# Nanobody design against a Zetaproteobacteria HEAT repeat protein

The target is a HEAT repeat domain-containing protein from Zetaproteobacteria.

Target sequence: MKRLPGALMTDDDSQSSHAGFLLTVLADKDEDACLRENAAVYLGHMDDPMILAALICLASDADQYDRLLERCGNAIAETWDRNRDFDIRPVIDQVTEPAREAIRGWLNSK

Starting nanobody, numbered sequentially along the chain: QVQLVESGGGLVQAGDSLTLSCAASGRISINLLVGWFRQHPGKEREFVASILVPVGLPYYADSVKGRFTISRDDVKNMVYLQMNSLKPEDTAVYYCAALDISDVYDFFTGEYYWGQGTQVTVSS

Modelled complex:
């Protein structure tokens, strides 16, 4: 099996460029915390499989600080709430406690 | 450490159906984003469909919406692409790809696992 640099799992090139920049900011552990947290918020407004995967990936990483994990959890819950077209329970089970609490807070505010 | 093998390609007529299969082997993980891509002669690979395995959420390229369906069988560690109402313009090499979302470094560096591809040819 041969590994290749990533093609995006989406068909929207303009959306991919904007999402790509926000994902780069979100992923950079040396980036300004406010910028990272805002990137998570903006990404939560987008319906894209790579974005949801990235949010779940970070929300599950115990090495990230609590406020970023909370923002990722909020973004995941917001994404789920828009269309309600997937099961959020496996996400709740696997993410870190700050992200889990954020998701539960979102669900309870309804 | 994940190996992907595609199968199910072949020659069919316009309007026919085919099911492609992607078998994943190695470490069993539900934390995958699995996708199908296709490559027309002389073109770059283009996205066809994906499934975010932990939550079962599918996504489709506009050109295949309503005709193609992606699904997963967790017992068999298989991902399927059901292709209905095939057209000559669906002719391509189809590749299965996977991204492990349980590893932050691997995910954000874009280190996909790729299969070797399976040819689909749709004659008019």
């Amino acid at each position: 099996m041969k590994r290749l640099p990533g093609a995006l799992m989406t068909d929207d090139d303009s959306q991919s460029s904007h999402a790509g920049f926000l994902l780069t900011v979100l992923a950079d552990k040396d980036e300004d915390a406010c910028l990272r947290e805002n990137a998570a918020v903006y990404l939560g407004h987008m319906d894209d499989p790579m974005i949801l995967a990235a949010l779940i990936c970070l929300a599950s990483d115990a090495d990230q600080y609590d406020r970023l994990l909370e923002r990722c959890g909020n973004a995941i819950a917001e994404t789920w709430d828009r269309n309600r077209d997937f099961d959020i329970r496996p996400v709740i089970d696997q993410v870190t406690e700050p992200a889990r609490e954020a998701i539960r807070g979102w669900l309870n505010s309804k | 450490q994940v190996q992907l093998v595609e199968s199910g390609g072949g020659l069919v007529q316009a309007g026919d159906s085919l099911t492609l299969s992607c078998a994943a082997s190695g470490r069993i993980s539900i934390n995958l984003l699995v996708g199908w891509f296709r490559q027309h002669p002389g073109k770059e690979r283009e996205f066809v469909a994906s499934i975010l395995v932990p939550v079962g959420l599918p996504y489709y390229a506009d050109s295949v919406k309503g005709r193609f369906t992606i699904s997963r069988d967790d017992v068999k560690n298989m991902v399927y692409l059901q292709m209905n109402s095939l057209k000559p313009e669906d002719t391509a090499v189809y590749y299965c790809a996977a991204l492990d979302i349980s590893d932050v470094y691997d995910f954000f560096t874009g280190e996909y696992y790729w299969g070797q591809g399976t040819q689909v040819t749709v004659s008019s």

Every structure and every effect on binding described here comes from computation, not from experiment.

## The helical face and its flanking loops

The first design changes F to V at binder position 108, in CDR3, and the predicted effect on binding is favorable. F108 lies against target A27, A54 and L58, whereas V108 meets target L23 and M50. The pose shifts: binder F47 and S50 gain target P49, and binder L52 trades target L52 for I56, while binder L33 and V55 lose contacts. The smaller hydrophobic side chain may let the nanobody settle differently against the helices. This design becomes the current lead.

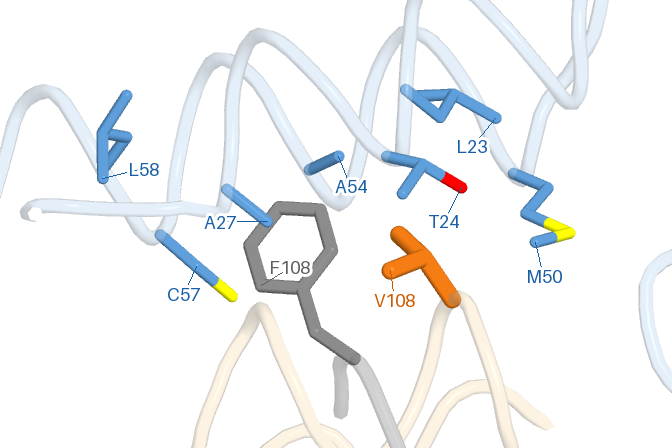
F to V at 108 near target L23, A27, M50, A54 and L58, with the old side chain gray, the new one orange and target residues blue. Only one of the repeated predictions is pictured each time, with dashes for its possible hydrogen bonds; the text counts only contacts that most of the models share.

With L to V at position 57, in CDR2, the binder is predicted to outperform the current lead. L57 touches target L52 and F86, and V57 keeps only F86. The lost contact does not explain the gain, though a shorter, branched side chain may fit more easily beside that ring. V57 is carried forward.

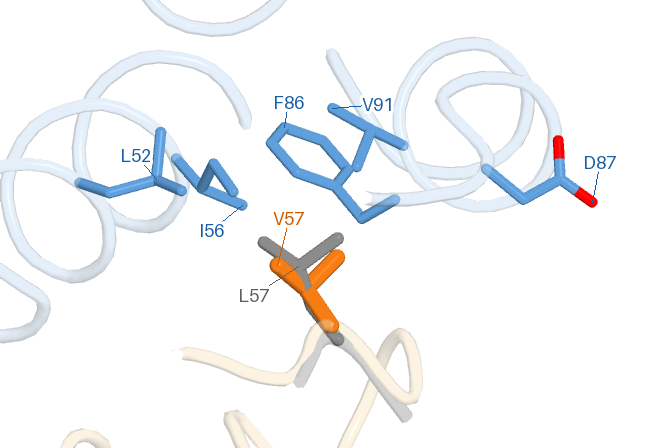
L to V at 57, with target L52, I56 and F86.

Next comes F to L at position 107, in CDR3, a predicted regression. F107 covers target M50, A53, A54 and C57, and its backbone hydrogen-bonds to target R3. Leucine keeps only the alanines, and a new contact between binder Y112 and target L4 does not compensate. This patch of small side chains seems to suit a broad, flat ring.

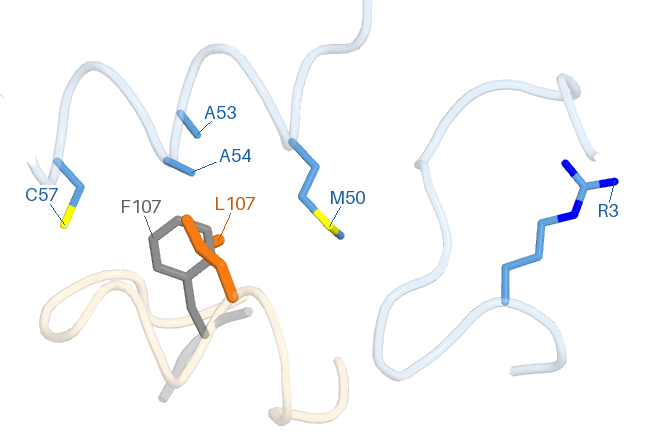
F to L at 107, with target R3, M50, A53, A54 and C57.

The modelled effect of G to S at position 110, also in CDR3, is strongly detrimental. The backbone of G110 hydrogen-bonds to target R3, while serine makes no consistent target contact. Glycine may allow a backbone shape or a close approach that a side chain hinders.

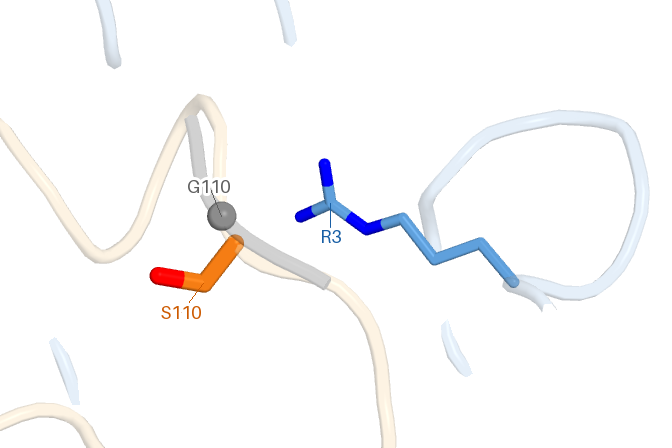
G to S at 110, with target R3.

## The D47 loop and the surface around C57

Combining Y to A at position 59 in CDR2 with I to Y at position 101 in CDR3 gives a binder predicted to underperform the current lead. Y59 lies along target D47, D48 and P49 and hydrogen-bonds to the D47 backbone; alanine retains only P49. Y101 adds target A53 to the C57 contact that isoleucine makes. Losing the tyrosine's bond is a plausible cost, but the mutations are not separated.

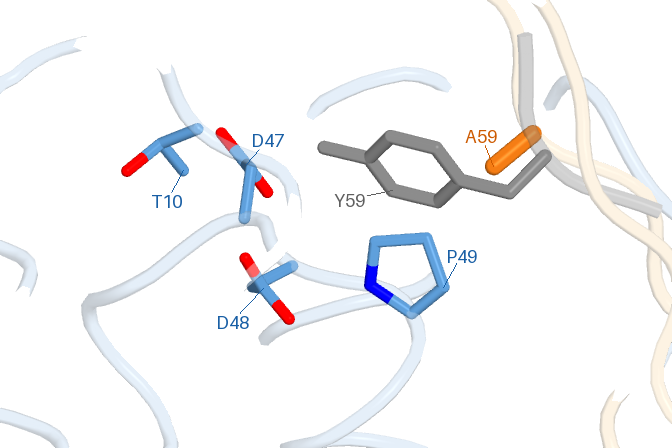
Y to A at 59, with target D47, D48 and P49.

The CDR3 pair I to F at position 101 and Y to N at position 105 is a predicted improvement. F101 keeps the contact with target C57, and N105 only grazes target A27, where tyrosine rests against it. Binder L33 gains target A53, while binder F107 loses M50. These contacts offer no clear explanation, and neither mutation can take sole credit. Both join the current lead.

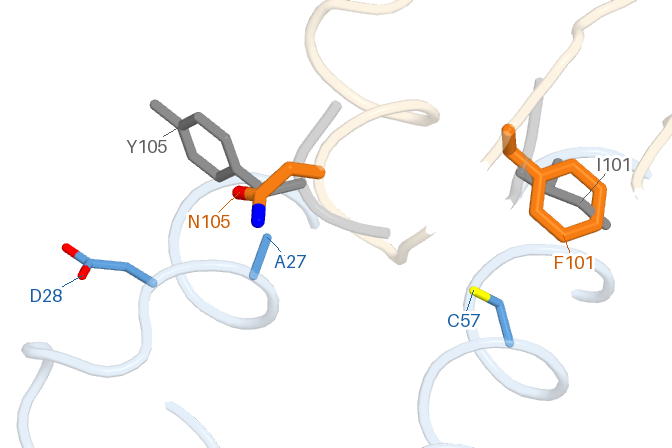
Y to N at 105 and I to F at 101, with target A27, D28 and C57.

Changing F to Y at position 107 together with Y to I at position 113, in CDR3, has a severely detrimental predicted effect. In the current lead, F107 sits on target A53, A54 and C57, and Y113 brushes target M1 and K2. The variant cannot be placed reliably, so its contacts are unknown. A hydroxyl could be costly on that nonpolar patch, although I113 may also contribute.

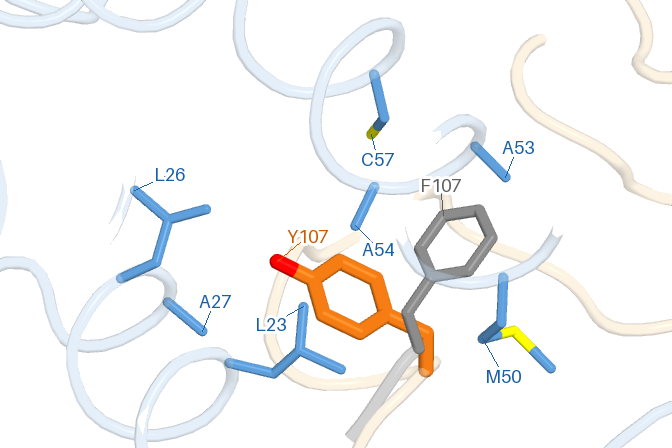
F to Y at 107, with target M50, A53, A54 and C57.

With F to W at position 107 alone, the binder is expected to fall far short of the current lead. Tryptophan keeps target A54 and C57, loses A53, and extends to L26, A27 and L58. Wider contact is therefore no guarantee of a better fit. With leucine also doing worse, the site appears matched to the size and shape of phenylalanine.

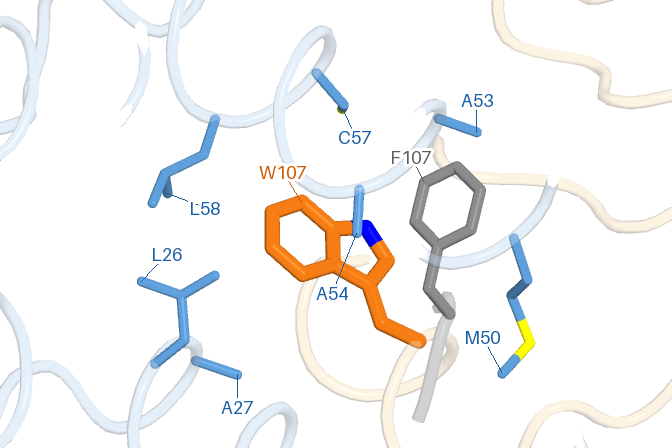
F to W at 107, with target L26, A27, A53, A54, C57 and L58.

Y to W at position 113 brings essentially no predicted change. Tryptophan rests on target M1, which tyrosine only brushes, and binder E111 gains a salt bridge with target R3. Contacts with the potentially mobile N-terminus may be worth little. The current lead keeps Y113.

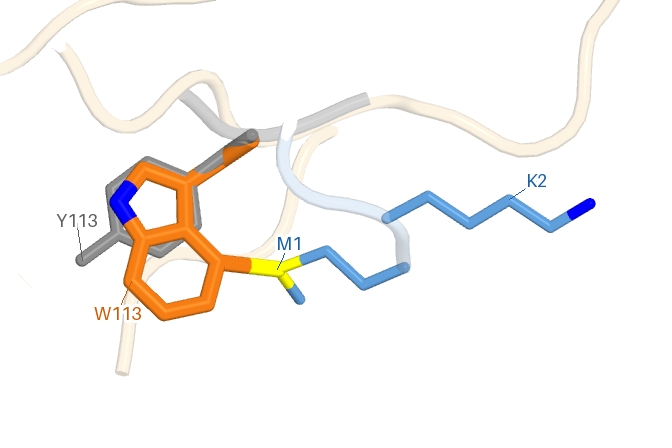
Y to W at 113, with target M1 and K2.

The computed effect of Y to Q at position 59 with N to V at position 105 is detrimental. Glutamine touches target P49 and L52 but gives up the tyrosine's hydrogen bonds to the backbones of target D47 and D48. V105 makes fuller contact with target A27. Both designs that remove Y59 fare worse, which suggests that its ring and hydroxyl matter, though each carries a second mutation.

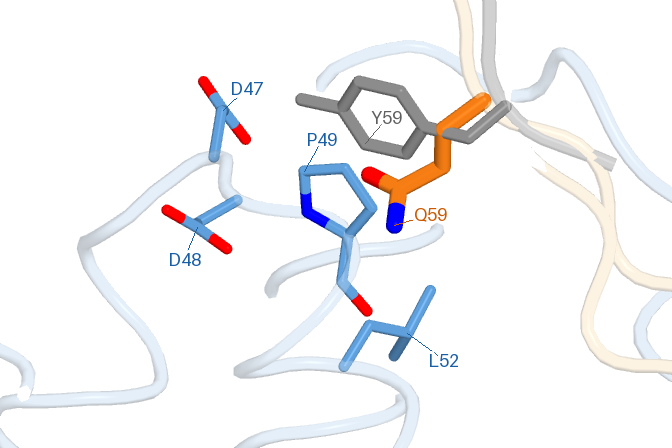
Y to Q at 59, with target D47, D48, P49 and L52.

## CDR3 and the target's N-terminal region

With A to Y at position 97, at the base of CDR3, the binder is predicted to perform far below the current lead. Neither residue contacts the target consistently, yet binder L33 and F47 lose target M9, and binder S50 loses P49. The damage is probably indirect, with the large ring disturbing the nanobody's own packing.

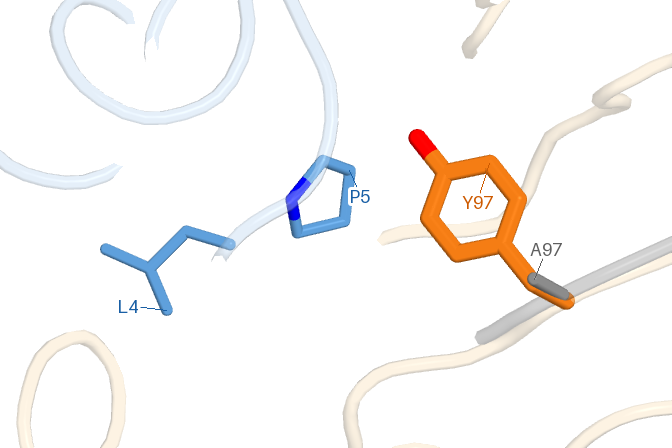
A to Y at 97, with target L4 and P5.

G to Y at position 110 is a predicted regression. Glycine lies lightly against target R3 in the current lead. Tyrosine appears in a different pose, contacting target G20 and F21 and hydrogen-bonding to T24 and, backbone to backbone, S17. These interactions belong to another arrangement and apparently do not make up for the one abandoned.

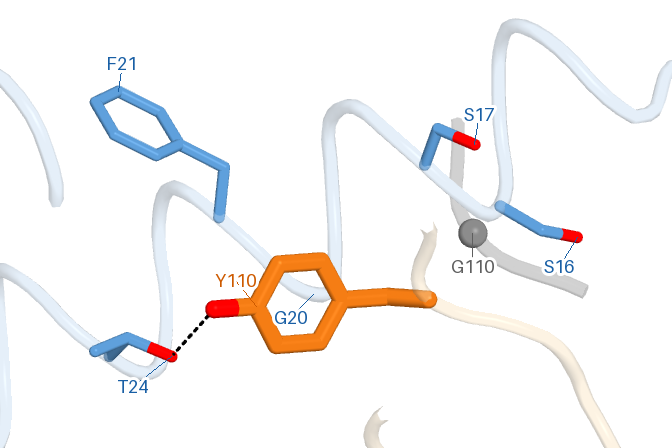
G to Y at 110, with the old binder overlaid on the new pose near target S17, G20, F21 and T24.

The effect of D to L at position 103 with Y to W at position 112, both in CDR3, is predicted to be neutral. Either residue at 103 only skims the target near C57. W112 exchanges target R3 and M50 for L4 and M9, plausibly an even trade. Neither mutation is kept.

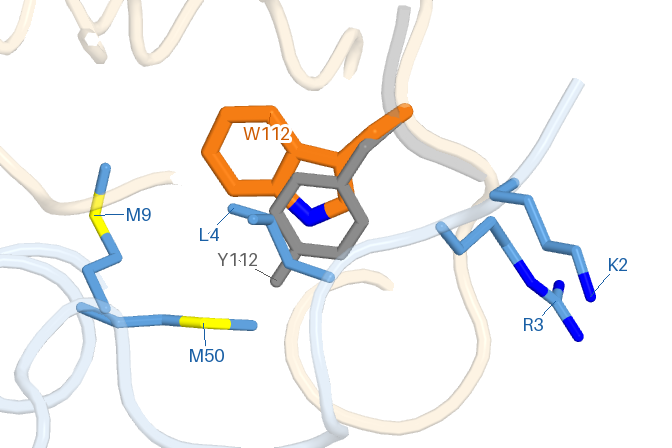
Y to W at 112, with target R3, L4, M9 and M50.

Given G to L at position 110 and E to S at position 111, the modelled binder greatly underperforms the current lead. Both original residues lightly touch target R3. In the changed pose, L110 meets target A19 and D48, and S111 has no lasting contact. This fits a need for glycine at 110, though the lost charge at 111 may also matter.

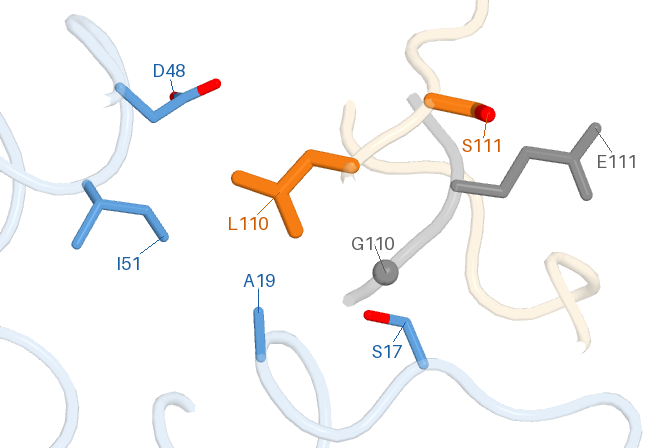
G to L at 110 and E to S at 111, with the old binder overlaid on the new pose near target A19 and D48.

P to W at position 54 in CDR2, paired with G to T at position 110, is a large predicted regression. The original residues make faint contact with target Q94 and R3, respectively, and the variant yields no trustworthy pose. Tryptophan may share the blame, but every design replacing G110 does worse, whether the replacement is small, large, polar or nonpolar.

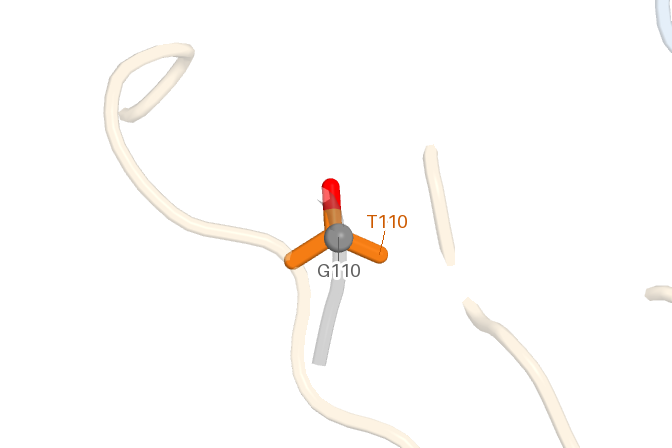
G to T at 110, with the variant overlaid on the earlier pose and no target residue close enough to draw.

The predicted effect of T to V at position 109, in CDR3, is unfavorable. Threonine just reaches target R3, whereas valine contacts target D48 in a different pose. The side chains are similar in shape, so the threonine hydroxyl may help hold the loop's conformation.

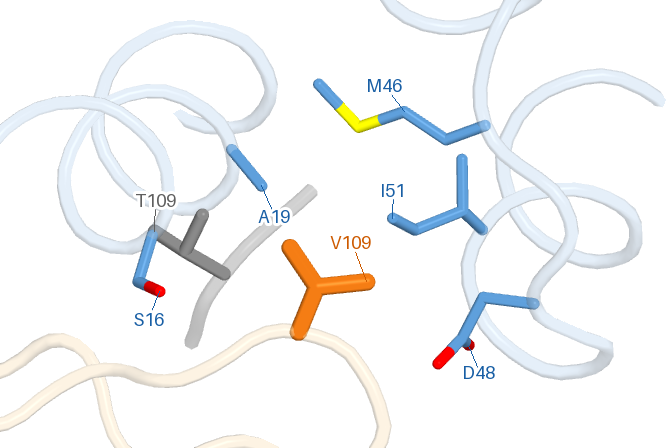
T to V at 109, with the old binder overlaid on the new pose near target M46, D48 and I51.

## CDR2 beside F86 and Q94

With P to L at position 58, the binder is predicted to perform like the current lead. Both residues lie against target F86. Binder V57 and Y59 gain target L52, but Y59 loses its hydrogen bond to the D47 backbone, so the changes may cancel. P58 stays.

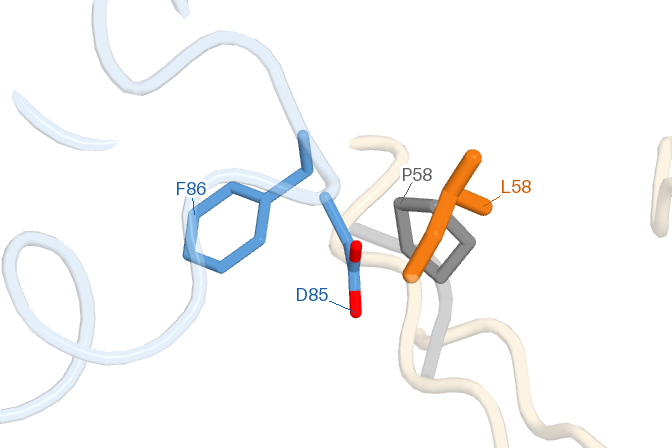
P to L at 58, with target D85 and F86.

P to S at position 54 also leaves predicted binding about the same. Serine hydrogen-bonds to target Q94, which proline only grazes. At the edge of the interface, such a bond probably does little more than replace one to water. The mutation is not adopted.

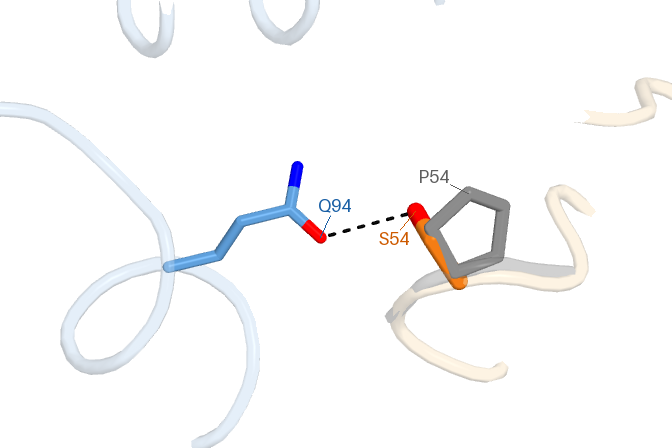
P to S at 54, with target Q94.

## What the predictions favor

The best design carries L to V at position 57, I to F at 101, Y to N at 105 and F to V at 108. It is predicted to bind far better than the starting nanobody, with a confidently modelled interface.

Final sequence: QVQLVESGGGLVQAGDSLTLSCAASGRISINLLVGWFRQHPGKEREFVASILVPVGVPYYADSVKGRFTISRDDVKNMVYLQMNSLKPEDTAVYYCAALDFSDVNDFVTGEYYWGQGTQVTVSS

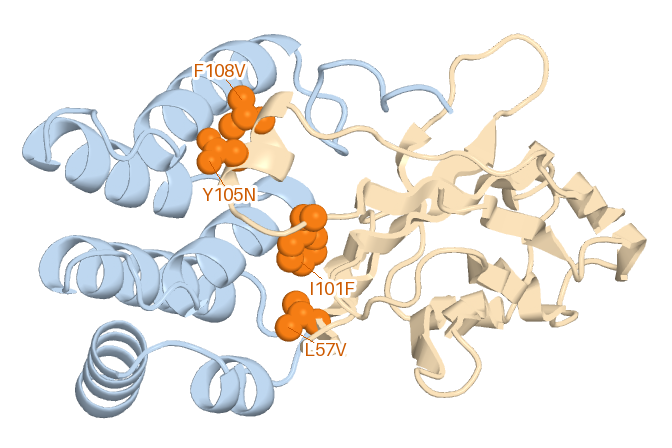
The final complex, with the target pale blue, the binder pale orange and the side chains that differ from the start as orange spheres.

The predictions favor closely fitted nonpolar side chains on the target's helices. Binder F107 covers target A53, A54 and C57, with F101 also on C57, V104 on A27, A54 and L58, and the compact V108 on L23 and T24. F101 is supported only in combination with N105.

In CDR2, the models favor valine at 57 against target F86, and tyrosine at 59 to lie along P49 and bond to the backbones of D47 and D48. Binder L33, F37 and F47 gather around target M9, and binder K65 forms a salt bridge with target D85, although none of these is tested by mutation.

The predictions argue against resizing F107, adding bulk at A97, replacing G110 or removing the hydroxyl of T109. The last three residues hardly touch the target and probably support the shape of CDR3. Added peripheral contacts from positions 54 and 113 bring no predicted gain.